The binder covers a face of the β-sheet of small ribosomal subunit protein bS6 from Clostridia. This surface has a hydrophobic centre and a charged rim, with an exposed strand edge on one side and a loop on the other. The 63-residue minibinder meets it with two helices, a short strand and their adjoining loops.

Target sequence: MNKYESVIIVNPNIDEAGLKALEEKFTGLINENGKVESVENMGKKRLAYEIKKFKEGTYMLFNFEANPDSIKELERVYRITDDVIKFIVVRKED

Starting binder sequence: MSRKEKLRTAELFAAFVYAEATGADRMDVSDMTIKDMQDILDEYPAPGSDFYQLLKELVKELQ

Predicted complex (target, then binder):
Amino acid sequence: MNKYESVIIVNPNIDEAGLKALEEKFTGLINENGKVESVENMGKKRLAYEIKKFKEGTYMLFNFEANPDSIKELERVYRITDDVIKFIVVRKED
Amino acid sequence: MSRKEKLRTAELFAAFVYAEATGADRMDVSDMTIKDMQDILDEYPAPGSDFYQLLKELVKELQ
């Protein structure tokens, strides 16, 4: 398994319950073929470019280990989740 | 913040600045240097971005 970080940008207008539900959804998905090490709410931040009419977004950071074959499915689920306006998956050394 | 923590944080912010500018969904930062981070700041200026400003400050501290 490889070590990853992933940042997602979430709709800044989502309430706290909705944000928790997304955290649980993605944590559960990652844990199917890996292990979440930590999840951090990095807060609302201004975007470099407007995305889907948003000038800011709520950033969540996931640190996890996963089978490389499972990253494609994570990215697919990110893409179809309406409240996720942008994401990146970063492979870490080690 | 330790230098190791600053480097880890800077790698993450550099990856995000790159992703916002280019539309990339994935990046490998395992061999990223401070020069690479400075190159990203120079290539993709985004002064209104909180991550851009945070990266800029971290890179300055690491040099």

Structures and outcomes alike come from computational prediction, with no assay behind them. Each variant makes one mutation in the incumbent, the best design so far, and only a mutation that improves on it is carried forward.

## Variant 1: A21Y

A21Y, in helix 1, is predicted to be neutral. The alanine only grazes target Y49, and the tyrosine finds no lasting partner, so the ring appears to add little. Although binder R26 gains contact with target I71, the starting design remains the incumbent.

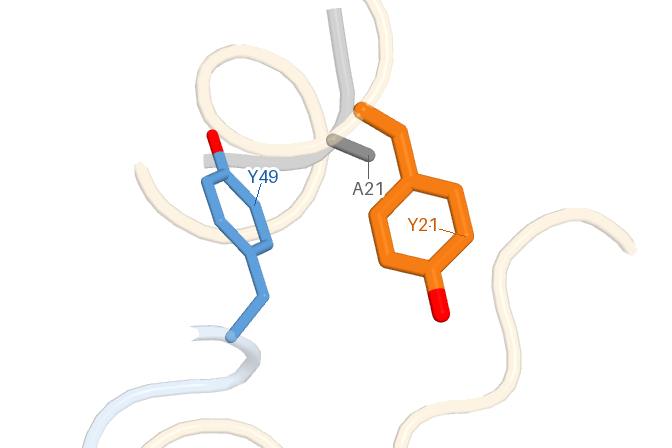
A21Y beside target Y49, with the old side chain in gray, the new one in orange and the target in blue. In every panel, a dashed line is a polar contact in that particular model; the text goes by what most predictions agree on, which may be fewer bonds.

## Variant 2: L12W

L12W is expected to reduce affinity. From helix 1, the leucine rests against target E5, V7 and L61 on the sheet. With tryptophan, the binder cannot be placed reliably, possibly because the indole is too bulky for this space.

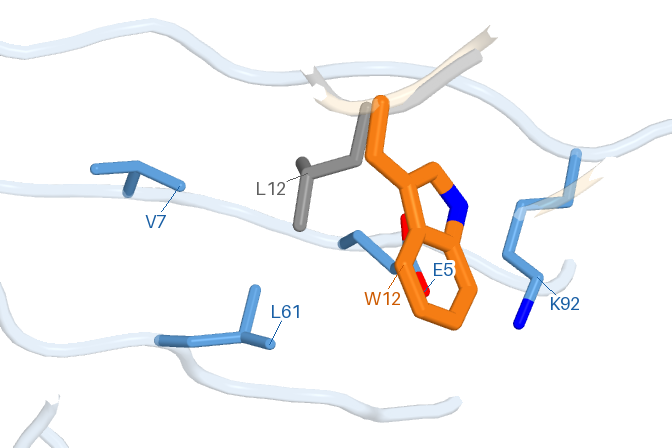
L12W with target E5, V7, L61 and K92.

## Variant 3: A24F

The predicted effect of A24F, in the loop after helix 1, is negative. Alanine lightly brushes target K86, F87 and I88. The phenylalanine variant has no dependable modelled arrangement, so crowding of the loop is only a guess at the cause.

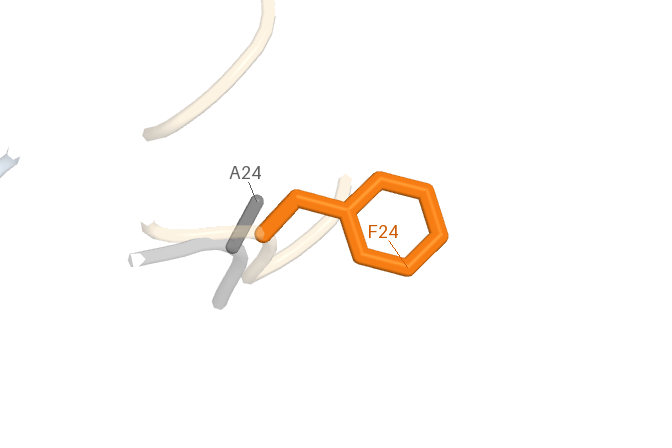
A24F, with no target residue near enough to be drawn.

## Variant 4: T9R

T9R scores above the starting design and becomes the incumbent. Threonine at this helix 1 position makes no persistent contact, whereas arginine forms a salt bridge with target E40. The long, positive side chain probably helps by reaching the acidic part of the rim, even as binder A46 loses its packing against target A48.

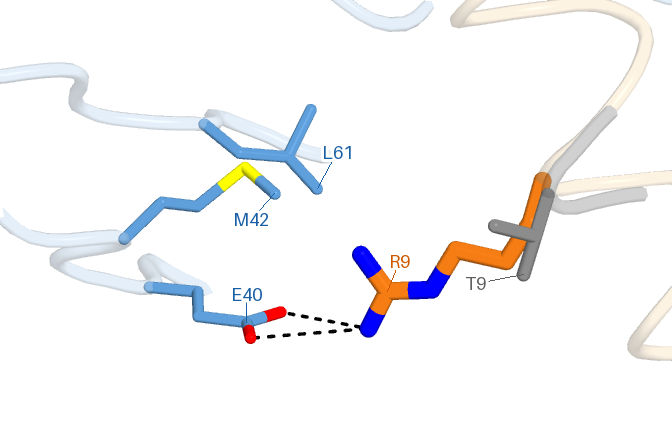
T9R with target E40, M42 and L61.

## Variant 5: R8A

R8A leaves predicted binding about the same and is not kept. In helix 1, the arginine pairs with target E5 and hydrogen-bonds to target N63, but also lies near the like charge of target K92. Alanine merely skims that glutamate. The lost attraction and the relieved repulsion may roughly cancel.

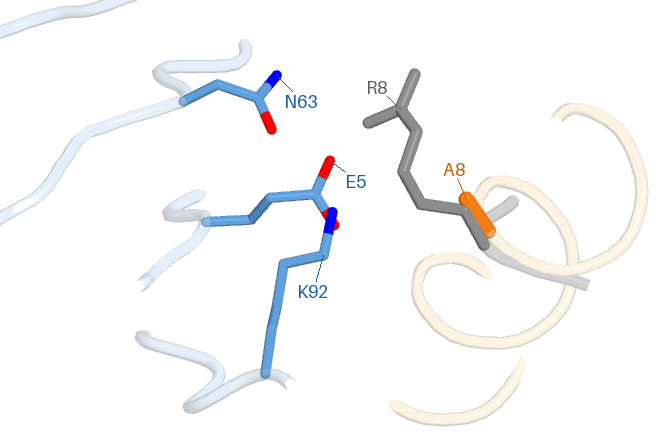
R8A with target E5, N63 and K92.

## Variant 6: A19D

A19D is predicted to be deleterious. This helix 1 alanine sits against target I88, and with aspartate the placement of the binder becomes uncertain. A plausible cause is the cost of stripping water from a carboxylate next to a hydrophobic side chain.

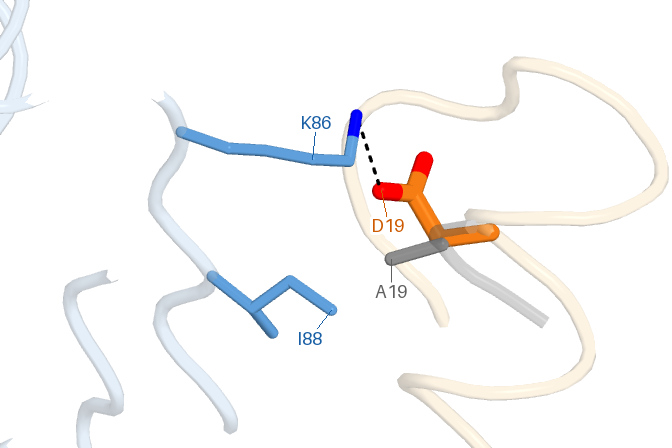
A19D beside target K86 and I88.

## Variant 7: D50E

Predicted binding is weaker with D50E, in helix 3. Aspartate packs against target K45 and R46, holding the latter through a salt bridge, a backbone-to-backbone hydrogen bond and a further bond to its backbone. Glutamate keeps the K45 packing and adds a salt bridge there, but lets go of R46. Binder E20 also loses its hydrogen bond to target A48. Since charge is conserved, the extra methylene probably spoils the geometry.

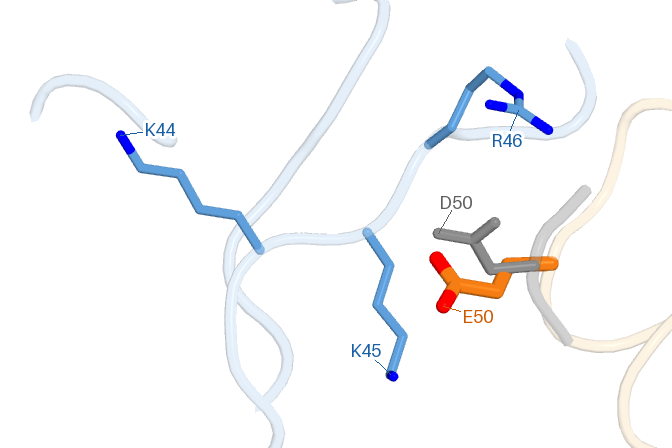
D50E with target K44, K45 and R46.

## Variant 8: D50A

D50A scores below the incumbent. Alanine retains packing against target K45 and the backbone pairing with target R46, but gives up the other R46 contacts, including the salt bridge. Together, the two substitutions suggest that this position needs a carboxylate at the reach of aspartate.

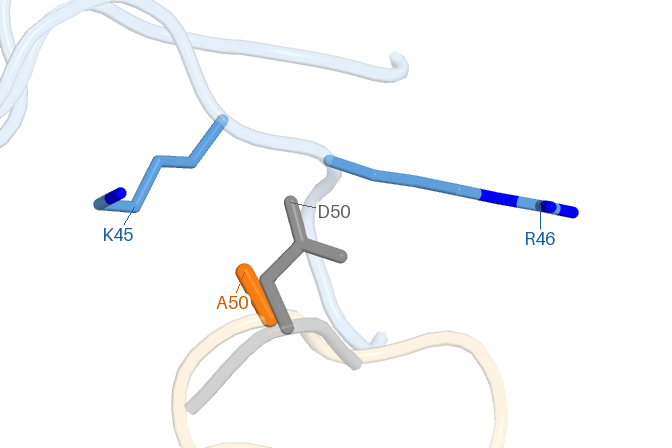
D50A beside target K45 and R46.

## Variant 9: L54E

L54E is expected to enhance affinity, and it joins T9R in the incumbent. The helix 3 leucine has no stable partner on the target, while glutamate forms a salt bridge with target K45. A second acid near binder D50 seems to complement this basic stretch. Binder R9 also picks up contact with target M42.

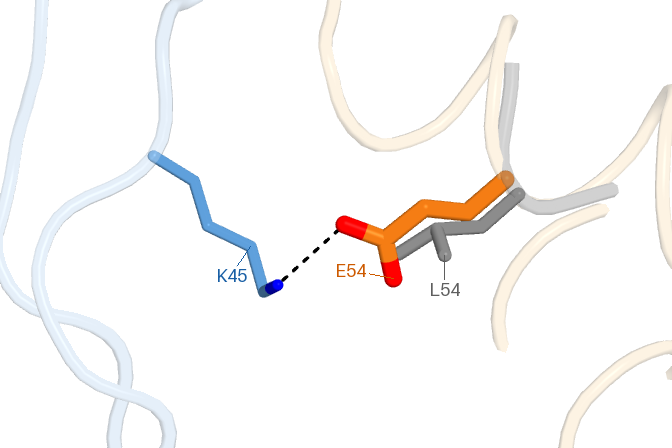
L54E beside target K45.

## Variant 10: A19V

For A19V, the predicted effect is negative. Valine touches target I88 just as alanine does, but binder D25 loses its backbone hydrogen bond to target V89, and binder R26 comes away from target I71 and V89. The branched side chain may push the neighbouring segment off the target. With A19D, this suggests little room for anything beyond a methyl group.

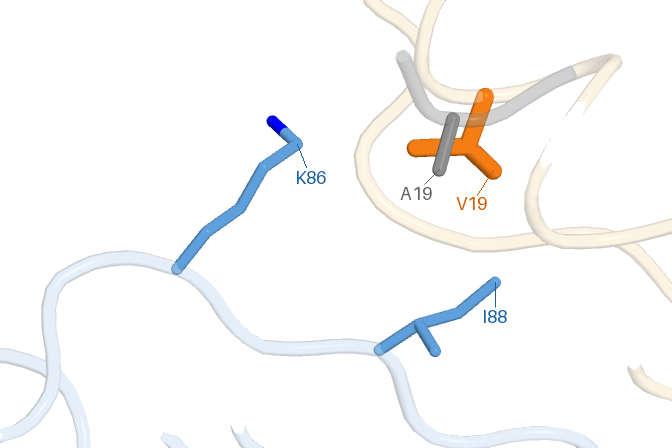
A19V with target K86 and I88.

## Variant 11: A46P

A46P, in the loop before helix 3, is expected to reduce affinity. Proline packs against target A48, which alanine hardly reaches, yet binder E20 loses its hydrogen bond to that residue and binder R9 leaves target M42. These losses may outweigh the new packing here and at binder L12, F16 and F51.

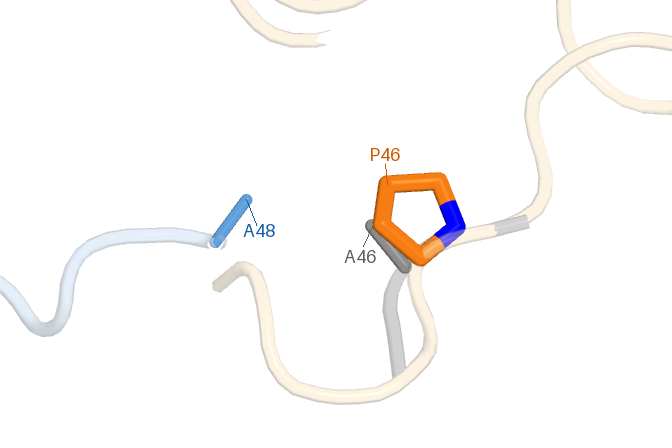
A46P beside target A48.

## Variant 12: E54R

E54R weakens predicted binding. The salt bridge to target K45 disappears, arginine finds no steady replacement, and binder D50 loses its salt bridge to target R46. Glutamate thus outranks both leucine and arginine here, consistent with a preference for negative charge opposite this basic patch.

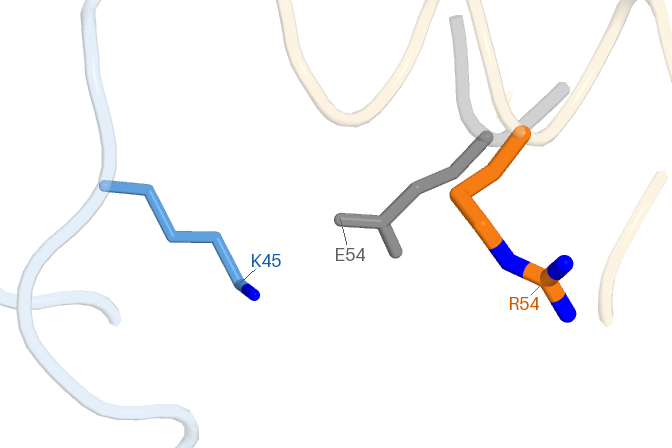
E54R beside target K45.

## Variant 13: E20H

E20H, in helix 1, is predicted to be deleterious. Glutamate lies against target A48 and hydrogen-bonds to its backbone. Histidine keeps a main-chain hydrogen bond to target Y49 but trades the A48 contacts for packing against target Y49 and I51. That packing apparently cannot replace a well-placed hydrogen bond acceptor.

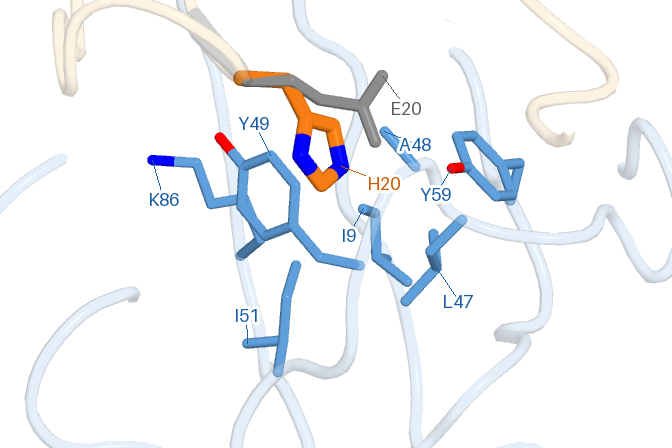
E20H with target residues including A48, Y49, I51 and Y59.

## Variant 14: F16L

Predicted binding is stronger with F16L, which is carried forward. In the incumbent, this helix 1 phenylalanine contacts target I9 and Y59; leucine contacts target V7 and Y59. Binder E20 now reaches target I9 and hydrogen-bonds to target Y59, and binder A46 regains target A48. The smaller hydrophobe may cover the sheet while giving E20 room to settle.

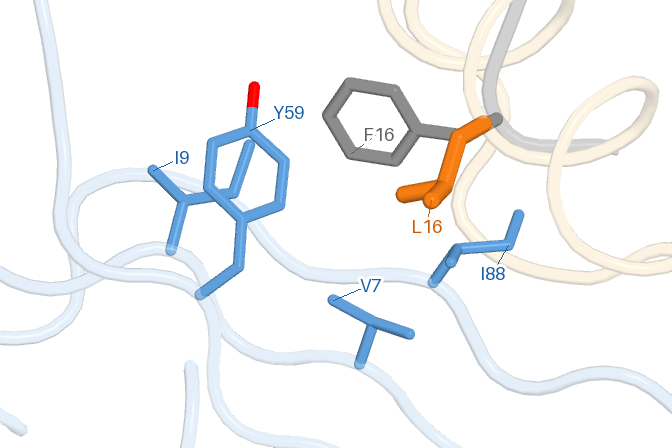
F16L among target V7, I9, Y59 and I88.

## Variant 15: S49E

S49E, just before helix 3, scores below the incumbent. Both side chains touch target A48, but with glutamate the adjacent binder D50 loses its hydrogen bonds and packing with target R46. The cost probably comes from disturbing this neighbour, so an added acid near a basic patch need not help.

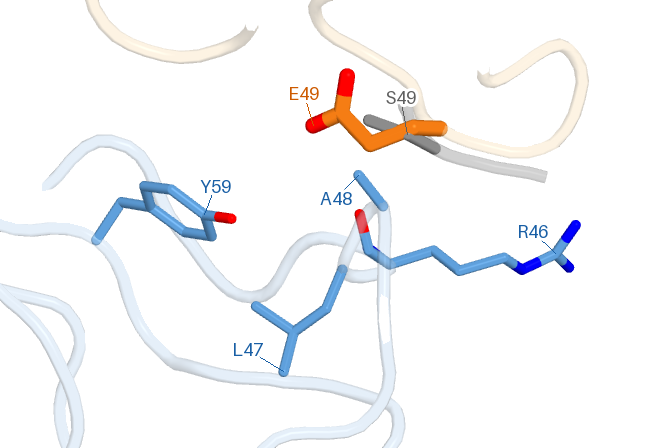
S49E with target R46, L47, A48 and Y59.

## Variant 16: D25Y

D25Y has a negative predicted effect. From the loop leading into the binder's strand, aspartate forms salt bridges with target R79 and K86. Tyrosine keeps the contact with target F87 and the backbone bond to target V89, and adds packing against target E75, but cannot supply the charge. The missing ion pairs are the likely cause, perhaps with lost packing at binder L16, E20 and R26.

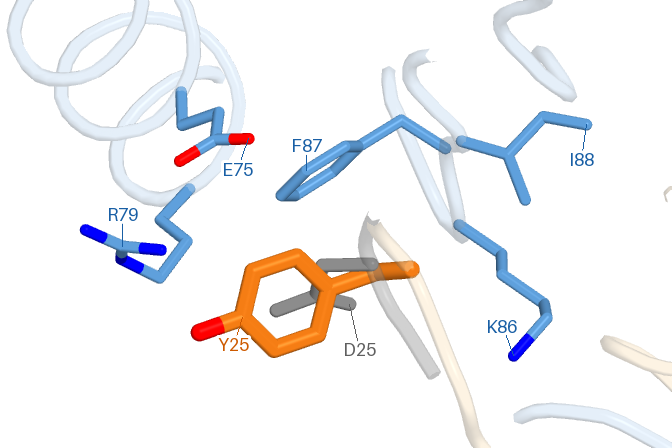
D25Y with target E75, R79, K86, F87 and I88.

## Variant 17: G23W

G23W, in the loop after helix 1, is expected to reduce affinity. Glycine makes only glancing contact with target K86. Tryptophan reaches target I51, while binder E20 loses target I9. These contacts do not clearly explain the result, though the loop may depend on the backbone freedom of glycine.

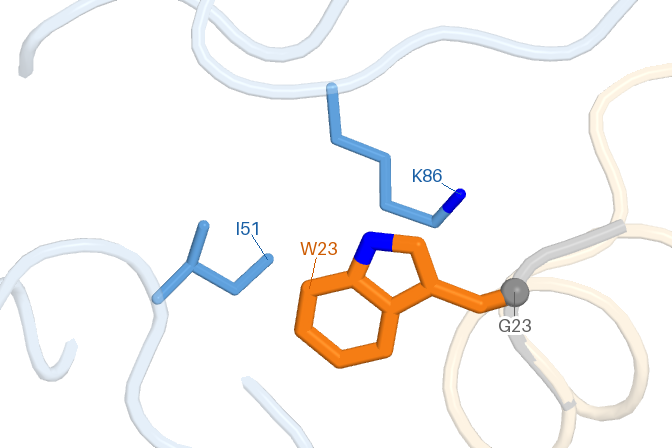
G23W with target I51 and K86.

## Variant 18: F51I

F51I scores far above the incumbent and is kept. In helix 3, phenylalanine lies against target M42, K45 and Y59. Isoleucine retains the last two, and binder E20 gains contact with target K86. A compact side chain may seat the helix better, but such modest contact changes do not account for the size of the gain.

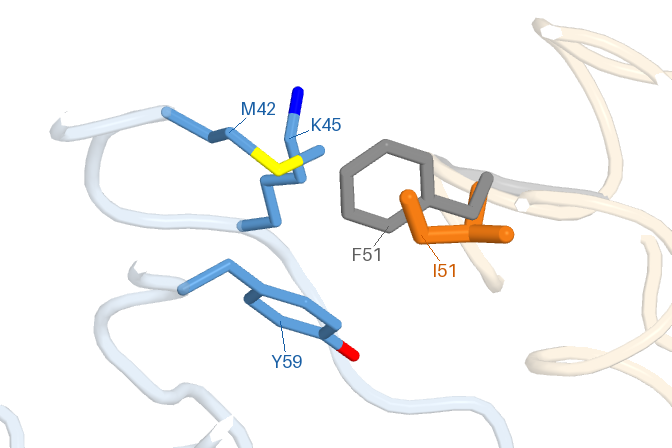
F51I with target M42, K45 and Y59.

## The final design and what the target favors

The best design is T9R/F16L/F51I/L54E. Its modelled interface is confident, and its predicted binding is far stronger than that of the start.

Final binder sequence: MSRKEKLRRAELFAALVYAEATGADRMDVSDMTIKDMQDILDEYPAPGSDIYQELKELVKELQ

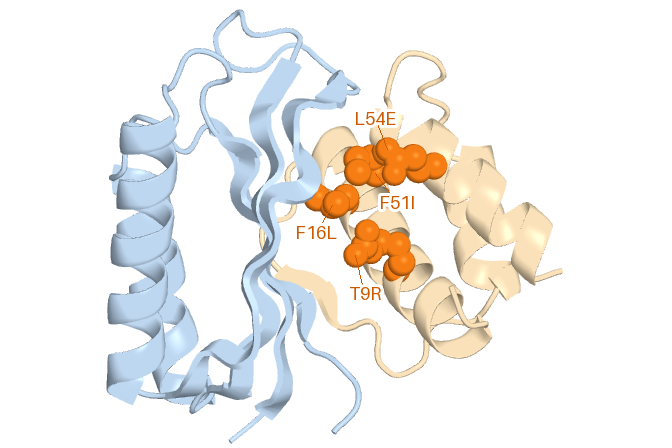
The final complex, with the target in pale blue, the binder in pale orange and the T9R/F16L/F51I/L54E side chains as orange spheres.

Over the sheet, the predictions favor hydrophobic side chains of moderate size. Binder L12 covers target V7 and L61, binder L16 and I51 share target Y59, and binder A19 stays small against target I88. Binder F13 contacts target M42, and binder residues 26 to 29 run along target V89 to R91 with backbone hydrogen bonds, though no variant tests these positions.

At the rim, they favor complementary charges of suitable length: binder R9 for target E40, binder D25 for target R79, binder D50 for target R46, and binder E54 for target K45. Glutamate is preferred at binder position 20, where it hydrogen-bonds to target Y59 and the backbone of target A48. Binder positions 8 and 21 tolerate the changes tried.

The predictions argue against bulky aromatics at binder positions 12, 23 and 24, charge or branching at 19, loss of the acid at 25 or 54, and loop mutations at 46 and 49 that disturb the hydrogen bonds of binder E20 or D50.